Scientist: How does this 68-residue minibinder sit on its target, a GIY-YIG domain-containing protein from the Patescibacteria group?

Target: MAYFVYMLLCEDGSYYTGITNDLVKRFRAHTQGLGASYTRSHRPVKIVYQESLPDKSSALKREHVVKQLTHAEKQLLCKAYVPQS

Starting binder: QAFFKSPEDREIARRAATVLLVQLGRPASEPKIRKLFSEFSPEDFRKFANGDTAAARRMARIARRALQ

Modelled complex:
Amino acid sequence: MAYFVYMLLCEDGSYYTGITNDLVKRFRAHTQGLGASYTRSHRPVKIVYQESLPDKSSALKREHVVKQLTHAEKQLLCKAYVPQS
Amino acid sequence: QAFFKSPEDREIARRAATVLLVQLGRPASEPKIRKLFSEFSPEDFRKFANGDTAAARRMARIARRALQ
């Protein structure tokens, strides 16, 4: 089952990183305050990074790597990543 | 060292190298970052950091080969 690693830009300029098998459903949950404690306190604006992985285990490993990035590194990751036009 | 003329240039290069490694599916370890420092100039890293897609594609190709 394919999973996504994703990153949300929050209204305060911070980032949230997570995984899901359904990006649309997960993002909607975040905007409704049902996603995570972080995004309840930091209103999410949009998905700024996404990457498809073949399974949950790969996605978890990838999520860990992305979460360890500094704010400036996350900004650059999003800037250098242009999958959607 | 003489490769990076200022602390700001070194920070830009380190950030760019880290992100490049992440894009290649690699953890950003110090030996890998140092390897990328030997492969690219400060200007290459600055172009990457500024969103130059041609530079980013070239650097990814070279880095993938250098890090196998």

Colleague: Every structure and binding outcome here comes from computation, not experiment. Binder helix 1 lies against a helical patch: R15 meets target A72 and E73, T18 meets target E73, and V19 rests on target E73, L76 and L77. V22 touches target V65 and makes a backbone hydrogen bond to target R62. From helix 3, F48 covers target L76, and A49's backbone bonds to target K79. Each trial is compared with the parent, the best design so far.

Scientist: Tell me whether R15→D/F48→Y, at the contacts with target A72, E73 and L76, affects binding.

Colleague: It seems to: predicted binding weakens greatly, and no reliable pose emerges. Aspartate may repel target E73, while tyrosine brings a hydroxyl to a greasy contact. Either could be responsible.

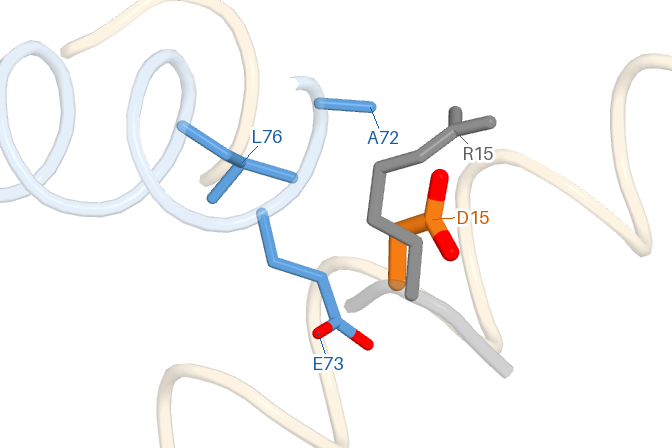
R15→D near target A72, E73 and L76, with the old side chain gray, the new one orange and target residues blue. These views use one predicted model apiece and draw its polar contacts as dashes; the description keeps to bonds found in a majority of the models.

Scientist: Say whether R15→Y/F48→I, at those same contacts, raises binding.

Colleague: It doesn't; it lowers predicted binding sharply, again leaving the placement uncertain. Tyrosine lacks arginine's positive charge and isoleucine lacks phenylalanine's broad ring, and both features may matter.

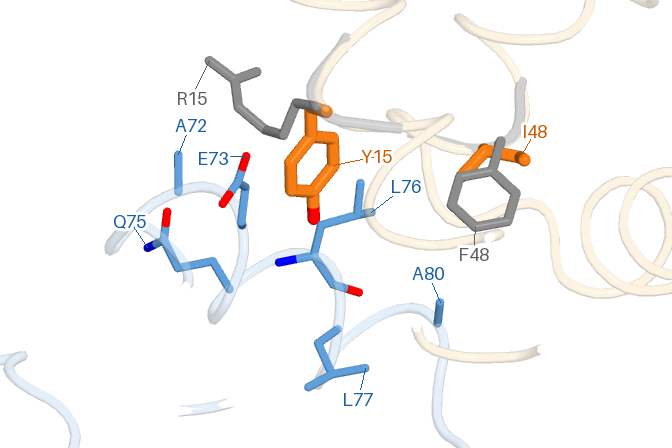
R15→Y/F48→I laid onto the parent's pose, with target A72, E73, Q75, L76, L77 and A80.

Scientist: Binder A56, in helix 4, has no steady contact. Does A56→R favour binding or disfavour it?

Colleague: Disfavours it, in the prediction. With no dependable pose, there are no contacts to explain why.

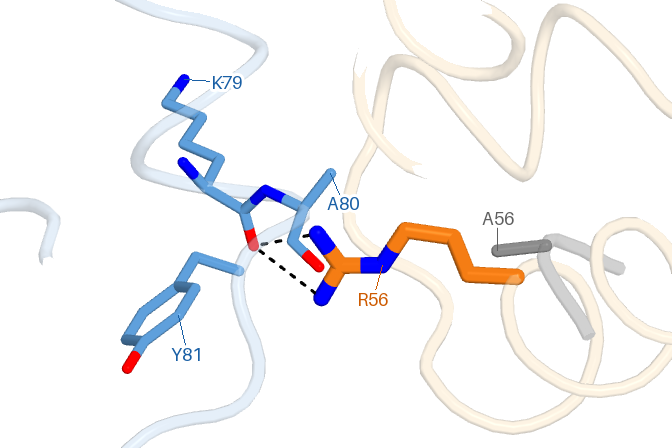
A56→R with target K79, A80 and Y81.

Scientist: Binder loop residues R26 and P27 make no lasting contact, nor do K32 and R34 in helix 2. Evaluate R26→L/P27→E/K32→L/R34→E: better binder, worse binder, or equivalent?

Colleague: Better binder, as modelled, and it becomes the parent. L26 makes a backbone hydrogen bond to target R62, and E27 takes over from V22 against target V65. L32 and E34 stay unengaged. Shedding positive charge may ease the approach to target R62, but no single swap can be credited.

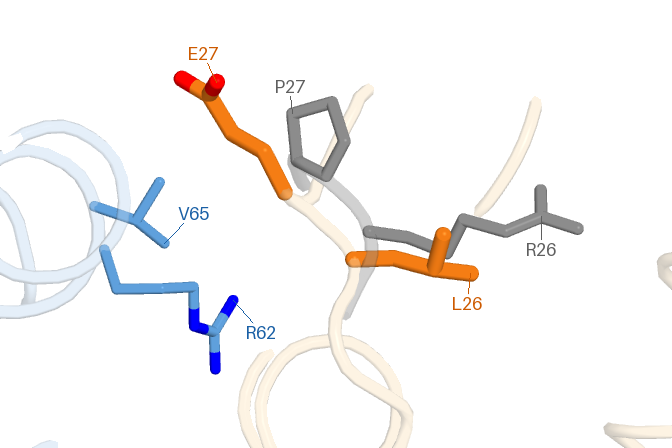
R26→L and P27→E with target R62 and V65.

Scientist: Binder P7 has no regular partner, while V22's backbone bonds to target R62. Tell me whether P7→E/V22→A affects binding.

Colleague: It seems to: computed binding weakens. E7 stays free, A22 touches target L69, and binder Q23 reaches target L77, but E27 leaves target V65. The smaller alanine may let the helix settle differently, at the expense of that backbone bond.

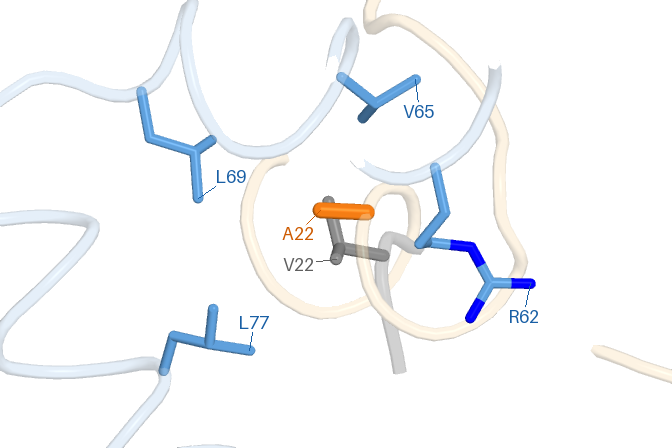
V22→A with target R62, V65, L69 and L77.

Scientist: Binder L26 bonds to target R62, and A60 in helix 4 holds nothing steadily. Say whether L26→F/A60→R raises binding.

Colleague: It does in the prediction, so both swaps carry forward. F26 keeps the backbone bond, and R60 grazes target A80 and V82. Such small contact changes leave the gain largely unexplained.

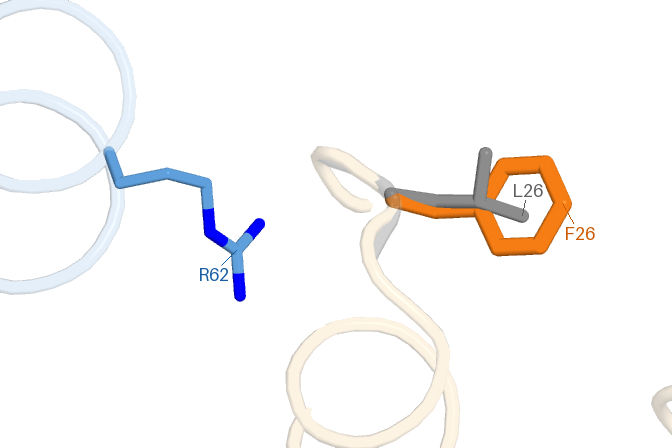
L26→F beside target R62.

Scientist: Binder R15 lies against target A72 and E73, and A49 now brushes target L76 and K79. Does R15→H/A49→G favour binding or disfavour it?

Colleague: The prediction strongly disfavours it and offers no trustworthy pose. Histidine is shorter than arginine and mostly neutral, so it may suit target E73 poorly, while glycine could loosen helix 3.

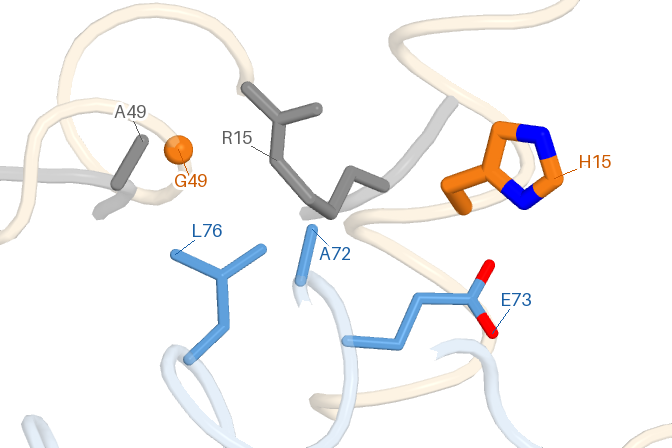
R15→H/A49→G with target A72, E73 and L76.

Scientist: Binder T18 touches target E73, E27 touches target V65, and the V22 and G25 backbones bond to target R62. Evaluate T18→H/V22→W/G25→D/E27→Y: better, worse, or equivalent?

Colleague: A far worse predicted binder, without a settled placement. Three bulkier side chains may crowd the interface, and losing glycine may strain the loop, but their effects can't be separated.

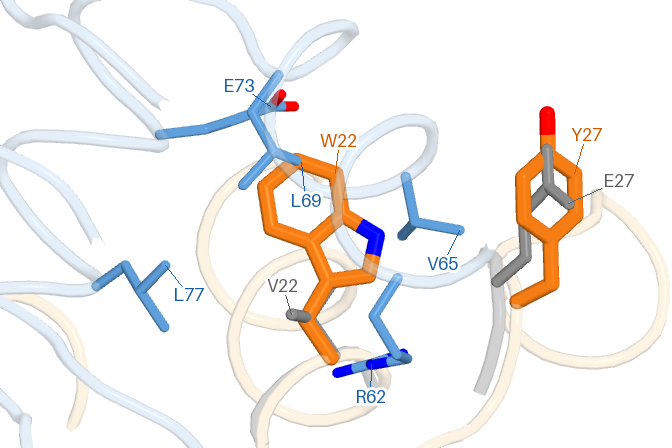
V22→W and E27→Y laid onto the parent's pose, with target R62, V65, L69, E73 and L77.

Scientist: Binder A56 still lacks a steady partner. Tell me whether A56→R affects binding in this parent.

Colleague: It seems to: modelled binding weakens greatly. R56 hydrogen-bonds to target K79's backbone and rests on target A80, yet binder G25 loses its bond to target R62. Perhaps engaging one edge of the site disturbs the other.

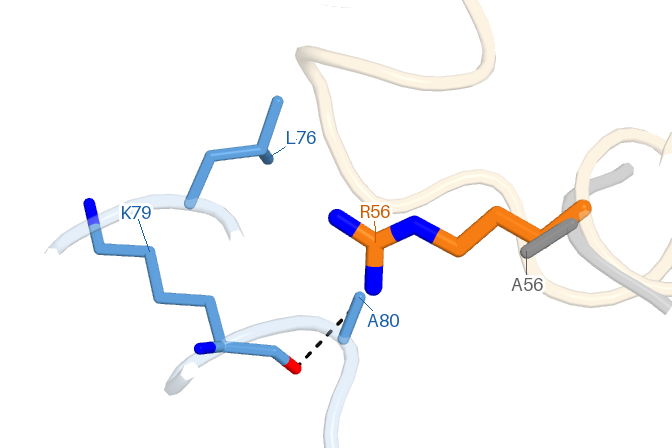
A56→R with target L76, K79 and A80.

Scientist: Binder Q23, in helix 1, hydrogen-bonds to target A80's backbone. Say whether Q23→L raises binding.

Colleague: It does, by a large predicted margin, and this becomes the parent. L23 gives up the bond and nestles against target L77. This swap stands alone, so it earns the credit. The spot probably rewards burying a nonpolar side chain more than making a hydrogen bond that water could also supply.

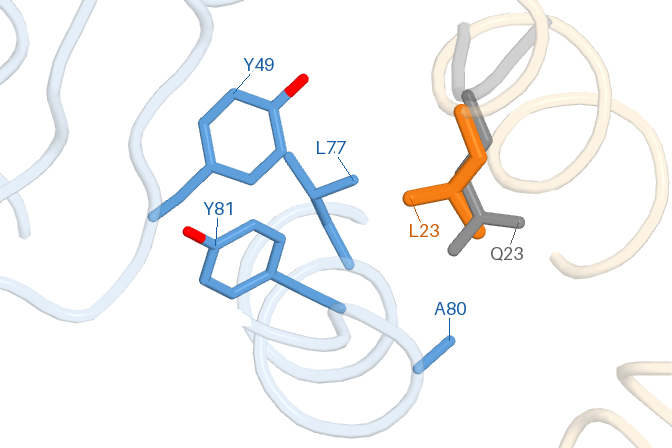
Q23→L with target Y49, L77, A80 and Y81.

Scientist: Binder E27 rests on target V65, and R60 skims target V82. Does E27→M/R60→E favour binding or disfavour it?

Colleague: Disfavours it, as computed. M27 still meets target V65, E60 brushes target A80, and L23 adds target Y81. Those contacts don't explain the decline, though the altered charges might contribute.

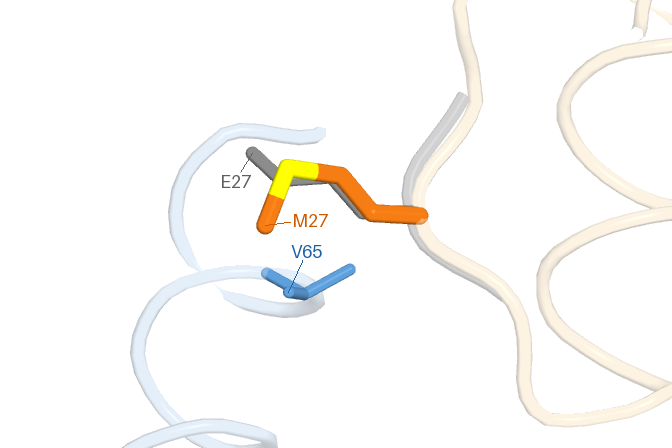
E27→M beside target V65.

Scientist: Binder A16 grazes target L76, while V22 bonds to target R62 and touches target L69. Evaluate A16→V/V22→Q: better, worse, or equivalent?

Colleague: Much worse by prediction, with no convincing pose. Glutamine puts a polar amide beside a target leucine, which is probably costly, and branched valine may fit helix 1 less well than alanine.

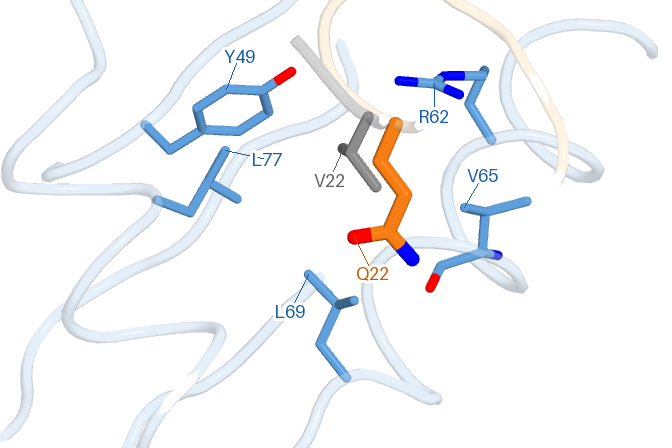
V22→Q laid onto the parent's pose, with target Y49, R62, V65, L69 and L77.

Scientist: Binder L23 sits on target L77, and F48 covers target L76 and A80. Tell me whether L23→M/F48→V affects binding.

Colleague: It seems to: expected binding falls steeply. M23 reaches target L77 and A80, but V48 keeps only target L76. Losing the ring may leave a gap, although methionine's flexibility could also carry a cost.

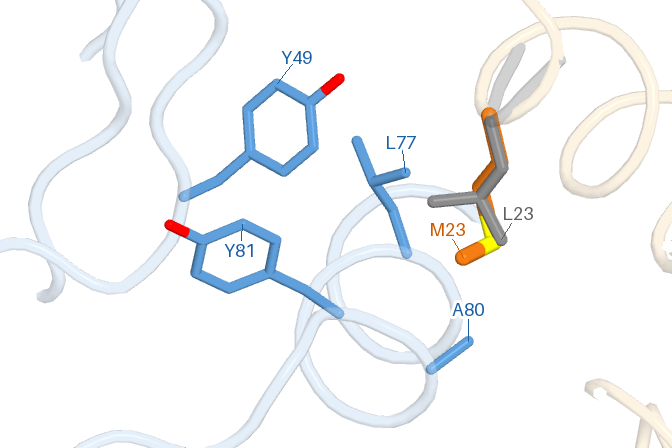
L23→M with target Y49, L77, A80 and Y81.

Scientist: Neither A28, in the binder's loop, nor A56 has a stable contact. Say whether A28→P/A56→R raises binding.

Colleague: It does, as modelled, and both swaps join the parent. P28 lightly touches target V65, while R56 bonds to target K79's backbone and lies against target A80. V22 gains target L77, and L23 gains target Y81. Proline may steady the loop, or L23 may anchor the binder enough to accommodate an arginine that was unfavourable before.

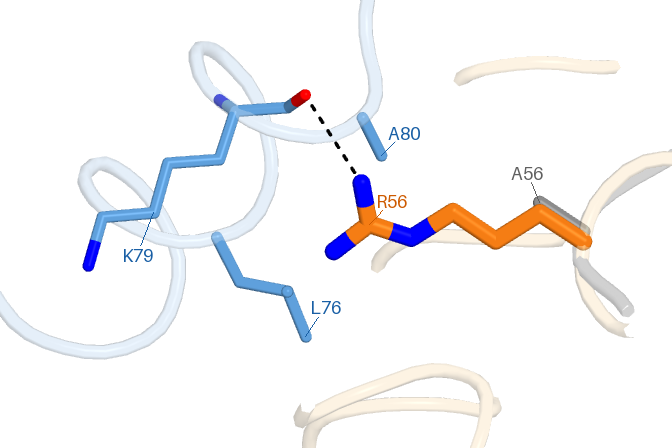
A56→R with target L76, K79 and A80.

Scientist: Binder L23 now spans target L77, A80 and Y81, and G25 just brushes target R62. Does L23→V/G25→Q favour binding or disfavour it?

Colleague: Disfavours it heavily, in the prediction. V23 retains only target A80, while Q25 meets target E51. Valine is probably too short to span the patch, and replacing glycine may also distort the loop.

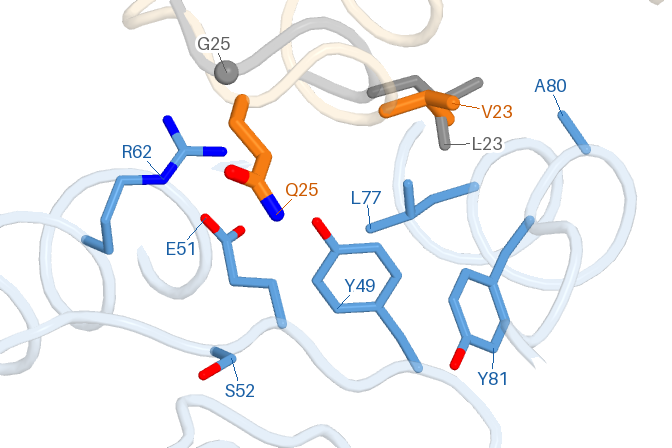
L23→V/G25→Q with target Y49, E51, S52, R62, L77, A80 and Y81.

Scientist: Binder F26's backbone bonds to target R62, and A49 skims target L76. Evaluate F26→L/A49→P: better, worse, or equivalent?

Colleague: A worse binder, as computed. L26 keeps the bond and P49 presses against target L76, K79 and A80, but L23 loses target Y81 and R56 loses its bond to target K79. Proline may bend helix 3 and displace those neighbouring contacts.

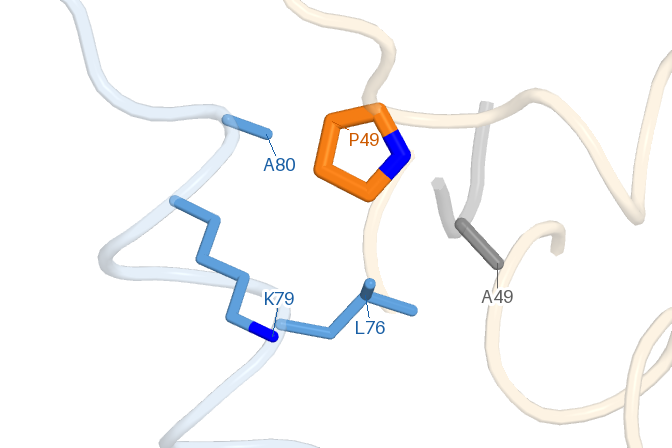
A49→P with target L76, K79 and A80, the parent laid onto the variant's pose.

Scientist: Binder F26 has that bond to target R62, and R60 grazes target A80. Tell me whether F26→P/R60→L affects binding.

Colleague: It seems to: predicted binding weakens. P26 only brushes target R62, and L60 finds no steady partner. A49 gains a backbone bond to target K79, while R56 loses its own bond there. Proline's restricted backbone may keep the loop from bonding to target R62.

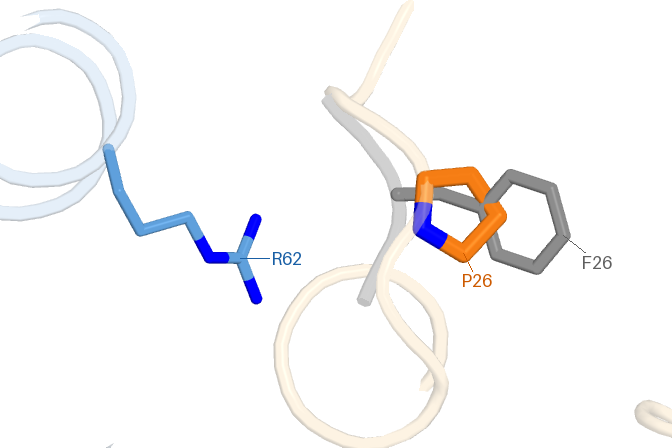
F26→P beside target R62.

Scientist: Which design comes out best overall?

Colleague: The one carrying Q23→L/R26→F/P27→E/A28→P/K32→L/R34→E/A56→R/A60→R. It is predicted to bind far better than the start, with a confidently modelled interface.

Final binder: QAFFKSPEDREIARRAATVLLVLLGFEPSEPLIEKLFSEFSPEDFRKFANGDTAARRRMRRIARRALQ

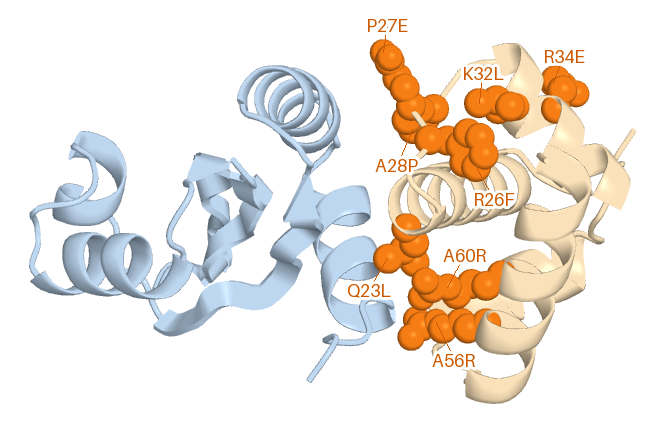
The final complex, with the target pale blue, the binder pale orange and side chains that differ from the start as orange spheres.

Scientist: What does this target want from a binder?

Colleague: The predictions favour a nonpolar centre, with binder V19, V22, L23 and F48 covering target L69, L76, L77, A80 and Y81. Leucine at 23 has the clearest support. Valine at 22 and phenylalanine at 48 look worth keeping, as do R15 and T18 beside target E73, though their replacements always come with other swaps.

At one edge, the predictions favour backbone bonds from binder V22 and F26 to target R62, with glycine kept at 25 and E27 against target V65. At the other, binder R56 reaches target K79's backbone, but it features in an improvement only alongside L23 and P28.

They argue against losing the long, positive side chain at binder position 15, putting bulky or polar groups at 22, shrinking 22, 23 or 48, and placing proline at 26 or 49. An added contact should always be weighed against what it displaces elsewhere.